Substitutions in a nanobody directed at a Copia-like domain protein

The target was the retrotransposon Copia-like N-terminal domain-containing protein from Escallonia rubra.

Target sequence: MVTVASSPSSTSCGTNFLPNNENHFPSIKLTRTNYLYWRTQLMPFLHDHSLFGYLDGSIPSPPTELPLEEGQTQPKPNPEFKLWQEKDQILMSLLISSLTDEVSPLLVDASTSREIWDSLSTALLSVSLYSSPKAGGSEC

Starting nanobody, numbered sequentially along its chain: QVQLQESGGGLVQPGGSLRLSCAASGDISSIYVMGWYRQSPGKQRELVATIGSDGYASHVYSVKGRFTISRENAKNAWYLQMNSLKPEDTGVYYCHAVTKSLRPSWGQGTQVTVSS

The two are predicted to dock like this:
């Protein structure tokens, strides 16, 4: 039985296929077999909040420190990195909160949201292709 | 707004245990996910564990089986039980909340030192 399919089919007719609440992160939890469905449920949220660039690299991490100037013995922290990191850490917390215990071991040494995202894609994409939820919701 | 205050840090020998507490006040119903981060000397702050408003807990691999995040709804408090502590666990531990509107809050941090 595919339990994942029952949730998204209840979405309102007449809108884009965005089964998730526009202002909230989806409640679905990632398993070894539902990666494509989980990813599909997250994409509207990530787009609506302009967060996908952290995951695909189009908003890359700035340098952690400013270049060392002559006469300085210590580099200075880069304030652009701190601002970037605040957003990235929000996204890391959200992504990790959506993982079941069966997939959390895949995150060895991940320190950014992109590293989490890439590790999950690498490990789970092929498995999920054999276990994808049945397509069939109304598109209205 | 949400305000967070950590407590429970300290000095402990390897193999020992500590329980960190995070007390929340303010708009607590808006919290979507609570997490613990830690920052070791000279390193970037790293996520340790999360627990969602639905009560679902997740732990990163390096602490799985040793650390347990939990929530006590009656006290508006979150905990990190840390067992089998190692010198590598030394650092400042921060409670971190993300609201449903994606606003973060951080505690001030509590020092954990694992040393002989």
């Amino acid at each position: 039985m595919v339990t994942v399919a029952s949730s998204p089919s209840s979405t309102s007719c007449g809108t884009n296929f965005l089964p998730n609440n526009e202002n909230h992160f989806p409640s679905i939890k990632l398993t070894r077999t539902n990666y494509l469905y989980w990813r599909t449920q997250l994409m509207p949220f990530l787009h609506d909040h302009s967060l996908f660039g952290y995951l695909d690299g189009s908003i890359p991490s700035p340098p952690t420190e400013l270049p060392l100037e002559e006469g300085q013995t210590q580099p200075k922290p880069n304030p652009e990195f701190k601002l970037w990191q605040e957003k990235d850490q929000i996204l890391m917390s959200l992504l990790i909160s959506s993982l079941t215990d069966e997939v959390s071991p895949l995150l060895v040494d991940a320190s950014t949201s992109r590293e989490i995202w890439d590790s999950l894609s690498t490990a789970l994409l092929s498995v999920s292709l054999y276990s994808s939820p049945k397509a069939g919701g109304s598109e209205c | 707004q949400v305000q967070l205050q950590e407590s429970g840090g300290g000095l402990v020998q390897p193999g020992g245990s500590l329980r960190l507490s995070c007390a929340a006040s303010g708009d607590i119903s808006s919290i979507y996910v609570m997490g613990w981060y830690r920052q070791s000397p000279g390193k970037q702050r790293e996520l340790v564990a999360t627990i969602g408003s639905d009560g679902y807990a997740s732990h990163v691999y390096s602490v799985k089986g040793r650390f347990t995040i939990s929530r006590e709804n009656a006290k508006n408090a979150w905990y990190l039980q840390m067992n089998s502590l190692k010198p590598e666990d030394t650092g400042v531990y921060y409670c971190h909340a993300v609201t449903k509107s994606l606003r973060p809050s951080w505690g001030q941090g509590t020092q954990v030192t694992v040393s002989s």

All structures and binding effects described here were computed, and only experiments could confirm them.

1. The first trial combined V33T, T50N and P104V. The nanobody's V33 had grazed target S93, L94 and S97, its T50 had rested on target I96 and S97, and its P104 on target E86 and I90. The variant came out far behind the starting design in the prediction. It could not be placed reliably on the target, so no single substitution could be blamed.

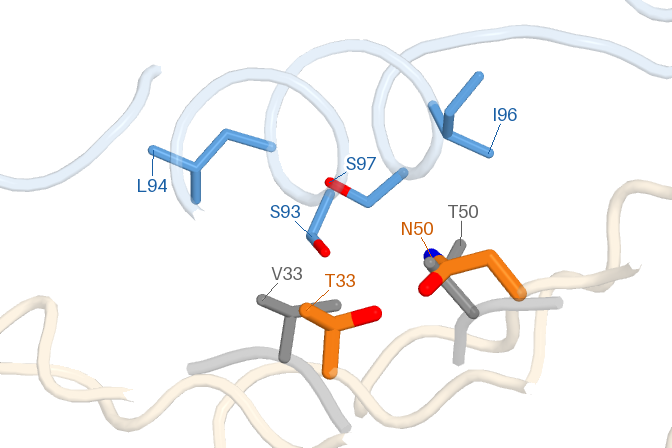
T50N and V33T, with old side chains in gray, new ones in orange, and target S93, L94, I96 and S97 in blue. In every panel, a dashed line is a polar contact in that particular model; a bond that most other predictions lack is treated as absent in the text.

2. V33H was tried with S58L and V98T. In CDR2, S58 had hydrogen-bonded to the target backbone at I96 and L99, while V98 in CDR3 had lain against target I90. The predicted loss was large, and no dependable pose emerged. One possible cause was that a leucine side chain cannot form serine's hydrogen bonds.

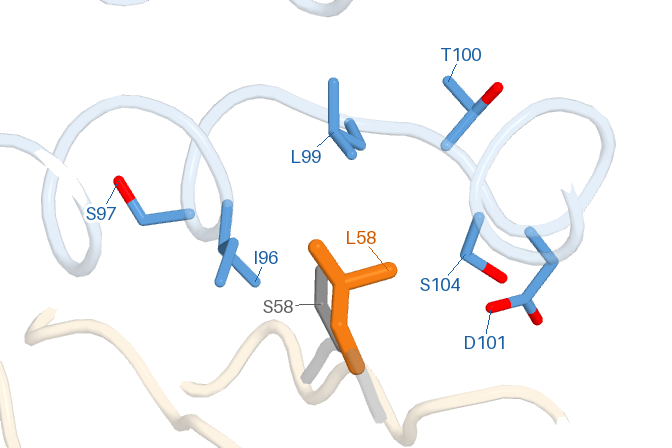
S58L beside target I96, L99 and S104.

3. D54S and S58Y replaced an aspartate salt-bridged to target K29 and the same backbone-bonded serine. The modelled interaction became much weaker. Binder S54 found no lasting partner, and Y58 lay on target I96 and L107 without the serine's bonds. Contacts elsewhere were both gained and lost, but removing two polar anchors probably mattered more.

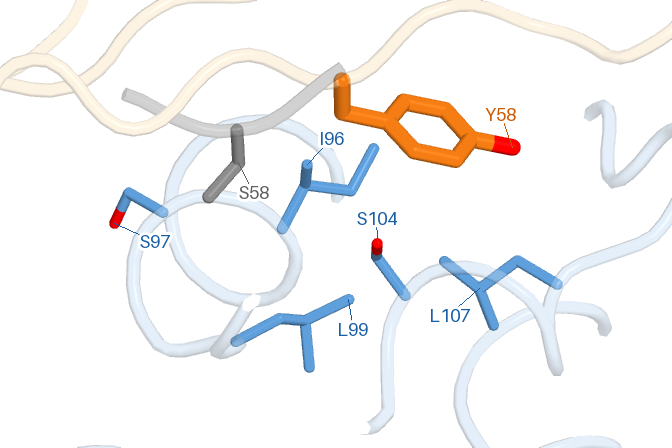
S58Y with target I96, L99 and L107.

4. Y32F, V33D and L102R came next. Beside the lightly engaged V33, binder Y32 had bonded to the backbone of target F25 and touched F25 and L94, while binder L102 had met target F45 and H49. By the model, this variant was far less likely to bind. No reliable pose was found, although placing two charges near largely nonpolar surfaces may have been costly.

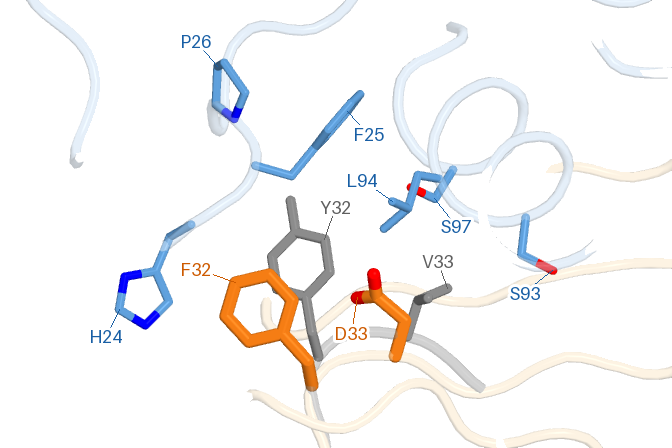
Y32F and V33D, laid onto the earlier design's pose, near target F25, S93, L94 and S97.

5. T50N returned with K100L, changing the threonine against target I96 and S97 and a CDR3 lysine that had no stable contact. The result was inferior by the score. Binder N50 kept contact with target I96 and bonded to the backbone of S93, while binder L100 only brushed target N23 and H24. These contacts did not clearly explain the loss.

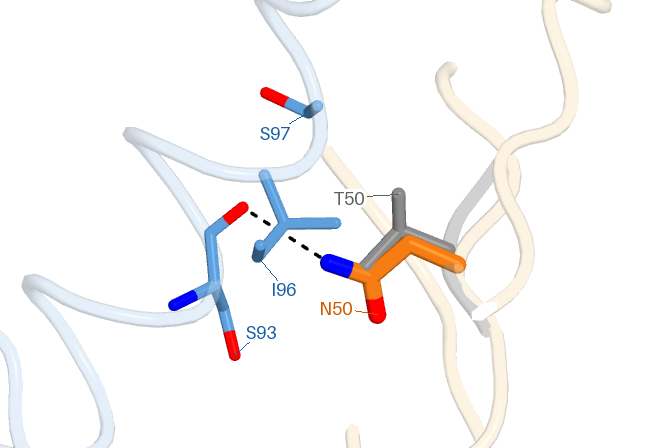
T50N against target S93, I96 and S97.

6. Y32N, H96K and L102M altered the tyrosine on target F25, a histidine hydrogen-bonded to target S93, and the leucine on target F45 and H49. A large predicted loss followed, with no trustworthy placement of the nanobody. Disturbing three contact points at once may have been too much, but their effects could not be separated.

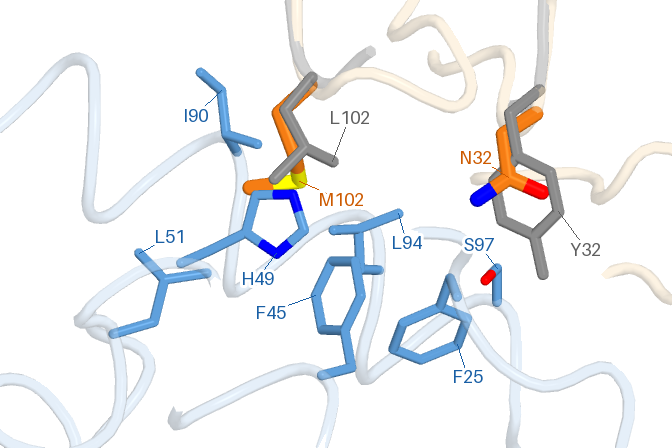
L102M and Y32N among target F25, F45, H49 and L94.

7. This trial joined T50L, Y56S and K100S. Binder T50 had touched target I96 and S97, and binder Y56 had leaned on target K29 and T100. The variant fell behind in the prediction. The new leucine met target S93 and I96, but S56 scarcely reached the target. Binder S58 also lost its bond to target L99, and binder Y61 its contact with target P105, suggesting that this side of the interface had loosened.

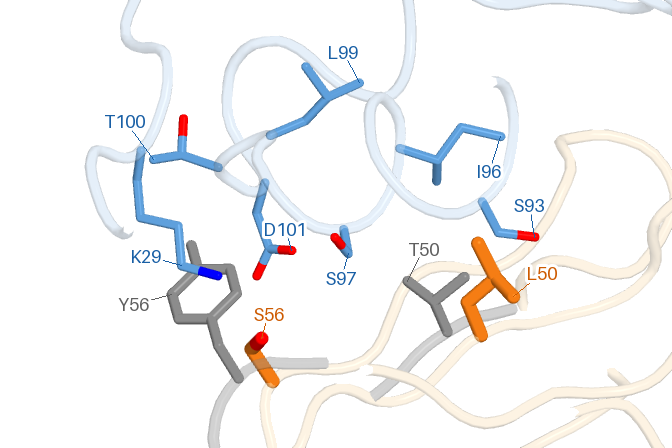
T50L and Y56S near target K29, S93, I96 and T100.

8. Y32L and V33I changed neighbours in CDR1, one bonded to the backbone of target F25 and the other grazing the helix that carries target S93, L94 and S97. The pair gave a predicted gain and became the running best. Binder I33 now packed against all three helix residues, and binder L102 reached target L94. Fuller packing may have outweighed the slight contact made by L32 and the loss of hydrogen bonds from binder positions 32 and 96.

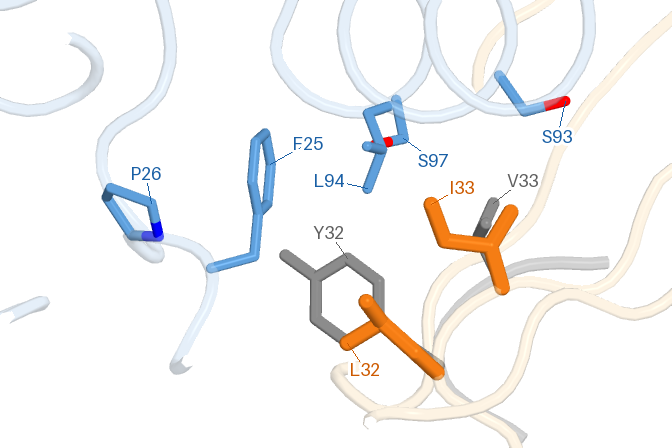
V33I and Y32L beside target F25, S93, L94 and S97.

9. With L32 and I33 carried forward, D54N, Y56G and S58D replaced the CDR2 residues that held target K29, T100 and the backbone at I96 and L99. The design was far inferior by the score and had no dependable pose. Plausibly, it suffered from losing a salt bridge and an aromatic ring while bringing a carboxylate near backbone carbonyls.

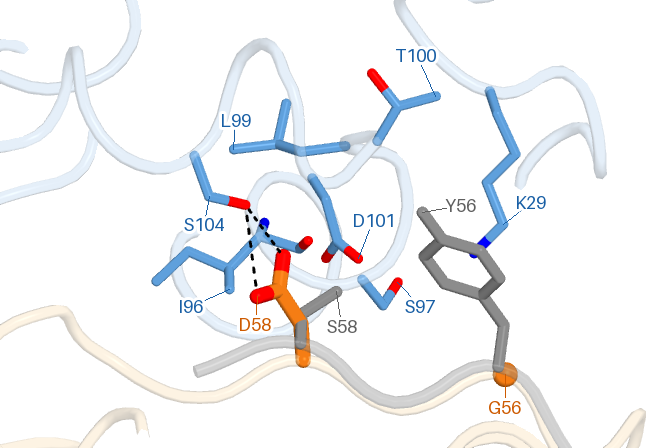
S58D and Y56G near target K29, I96, L99 and T100.

10. L32F, Y56R and S58M exchanged the leucine skimming target F25 and L94, the tyrosine on target K29 and T100, and the backbone-bonded serine. The prediction put this variant far behind, although it made new contacts. Binder F32 rested on target F25, R56 bonded to the backbone of target L99 and paired with target D101, and M58 spread across target I96, L99, S104 and L107. These additions may not have compensated for the serine's hydrogen bonds.

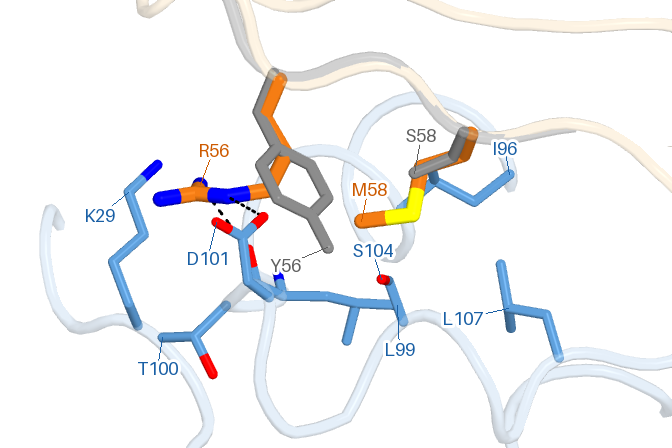
Y56R and S58M, with the old binder laid onto the new pose, near target I96, L99, D101 and L107.

11. I33F and S58V replaced the isoleucine seated on target S93, L94 and S97 and the serine bonded to target I96 and L99. The modelled interaction weakened greatly, and the nanobody shifted. F33 retained only target L94, and V58 only target I96. The ring was perhaps too bulky for its site, and valine offered no hydroxyl.

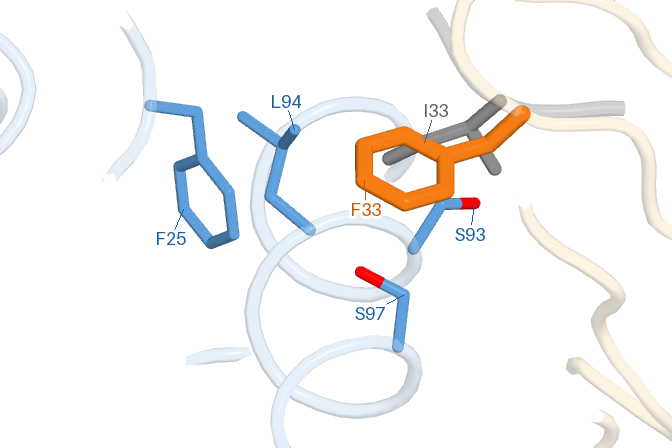
I33F with target F25, S93, L94 and S97.

12. I33T, Y56I and K100Y altered that same isoleucine, the tyrosine on target K29 and T100, and a lysine just reaching target N23. The outcome was a predicted loss. T33 only skimmed the target helix, I56 kept target K29 but not T100, and binder Y100 had no steady partner. Thinner packing at binder positions 33 and 56 probably outweighed contacts gained elsewhere.

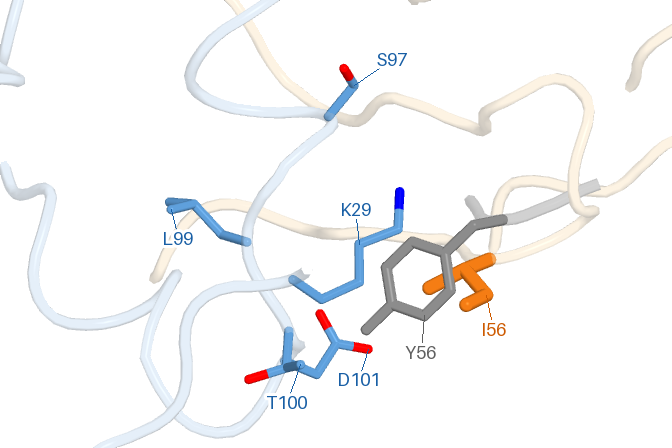
Y56I beside target K29 and T100.

13. T50G and G52R removed a side chain then resting on target S93 and added one where glycine had made no stable contact. The model rated the variant less likely to bind. R52 lay on target F25 and S97 and bonded to the backbone of P26, but sat near the like charge of target K29. G50 hardly reached target I96. Either the lost threonine packing or charge repulsion could have contributed.

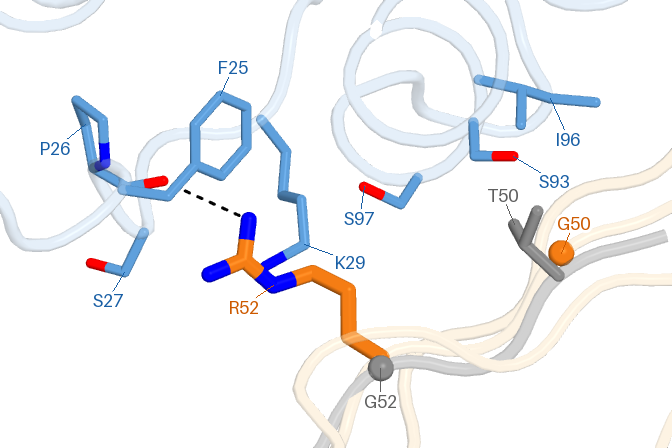
G52R and T50G among target F25, P26, K29, I96 and S97.

14. I33V restored the original valine against target S93, L94 and S97, while S101D changed a CDR3 residue with no lasting contact. This design came out ahead in the prediction and became the running best. V33 packed on target S97 alone, and the new aspartate remained unengaged. Contact with target L94 passed from binder L102 to L32, and binder T50 regained target I96. These small rearrangements left the gain without a clear explanation.

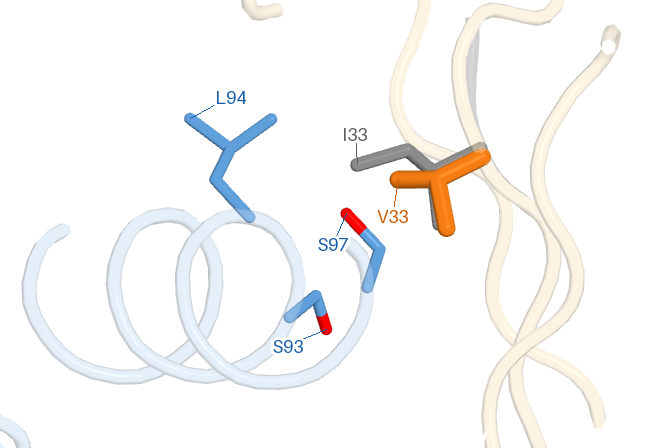
I33V against target S93, L94 and S97.

15. G52R, L102Y and P104A were added to the design carrying L32 and D101. The glycine had lacked a partner, the leucine had touched target F45 and H49, and the proline target E86 and I90. The modelled interaction grew stronger, and all three entered the running best. R52 bonded to the backbone of target S27 and S97 and to the S97 side chain, although it remained near target K29. Y102 kept the leucine's partners, added target F25 and L94, and bonded to the F25 backbone, as binder Y32 once had. A104 retained target I90. The added bonds and packing probably helped, though no substitution was isolated. Unlike in trial 13, the arginine was accompanied by binder T50, which may have mattered.

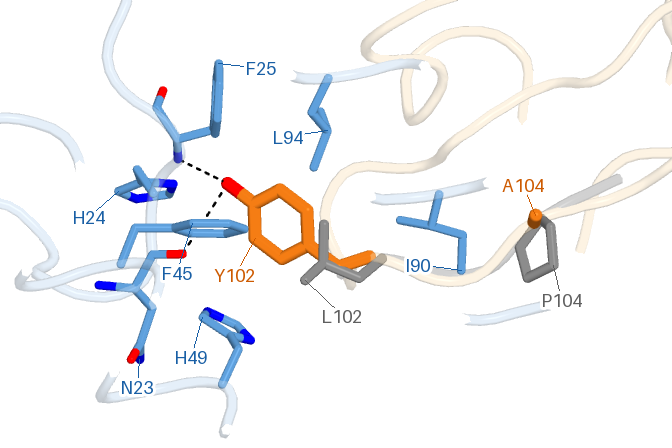
L102Y and P104A among target F25, F45, H49, I90 and L94.

16. T50H and H96N changed the threonine on target I96 and S97 and the histidine that was again bonded to target S93. The variant was far inferior by the score. H50 bonded to the backbone of target I96, but N96 scarcely met target S93 and the pose moved. Binder Y37, L47 and R52 lost interactions with target Q89, M92 and S27, respectively. The larger residue at position 50 may have displaced the nanobody just as a central hydrogen bond was removed.

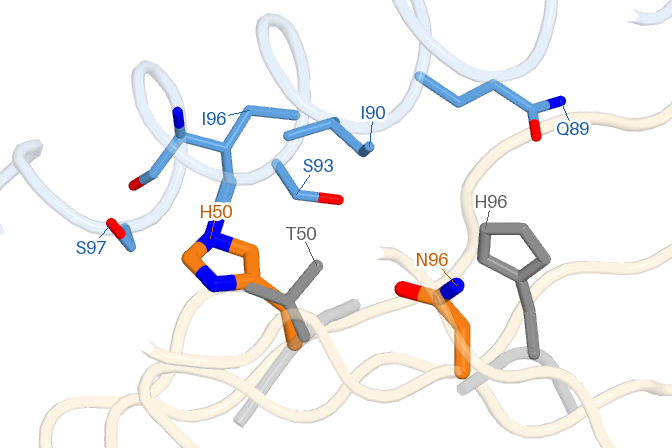
T50H and H96N beside target Q89, S93, I96 and S97.

17. V33Y, V98F and Y102W enlarged the valines on target S97 and I90 and the tyrosine among target F25, F45, H49 and L94. The predicted loss was large, and no credible pose was obtained. Crowding was a plausible cause, as was removal of the hydroxyl at position 102.

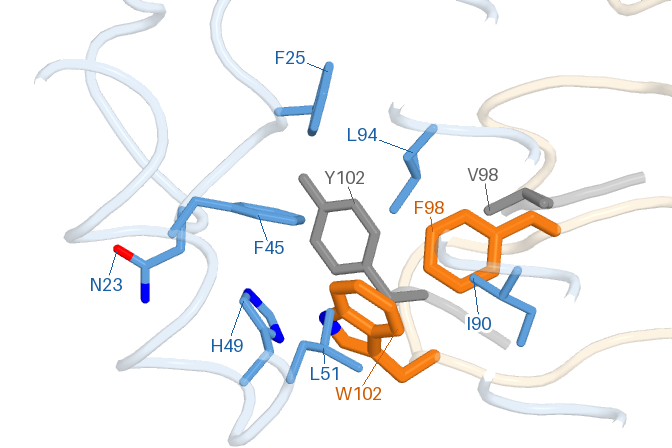
Y102W and V98F near target F25, F45, H49 and I90.

The best design overall came from trial 15. It carried Y32L, G52R, S101D, L102Y and P104A, and stood far ahead of the starting nanobody in the prediction, with a confidently modelled interface.

Final sequence: QVQLQESGGGLVQPGGSLRLSCAASGDISSILVMGWYRQSPGKQRELVATIRSDGYASHVYSVKGRFTISRENAKNAWYLQMNSLKPEDTGVYYCHAVTKDYRASWGQGTQVTVSS

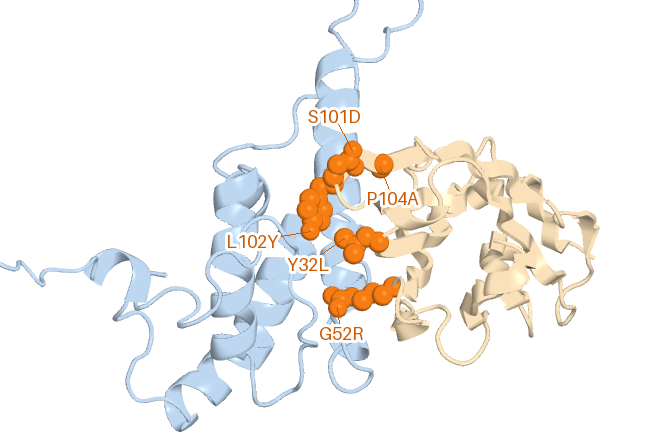
The final complex, with the target in pale blue, the binder in pale orange and side chains that differ from the start as orange spheres.

The predictions favored a binder that covered the target helix from Q89 to S98 and hydrogen-bonded to the loops beside it. Along the helix, binder Y37 and H96 supplied hydrogen bonds, while L47, V98, A104 and W106 supplied packing. The preferred designs had a compact aliphatic residue, valine or isoleucine, at position 33 and threonine at 50. In CDR2 they kept the small hydroxyl of S58 against the target backbone, with acidic D54 and aromatic Y56 at target K29. Arginine at 52 and tyrosine at 102, favored together with alanine at 104, linked the helix to the target loop at F25 to S27.

The predictions disfavored every variant that replaced binder S58, Y56, D54, T50 or H96, or that put a ring or a polar side chain at position 33, although each carried other substitutions too. Additional contacts were generally not favored when they came at the cost of the CDR2 hydrogen bonds or moved the nanobody from its pose.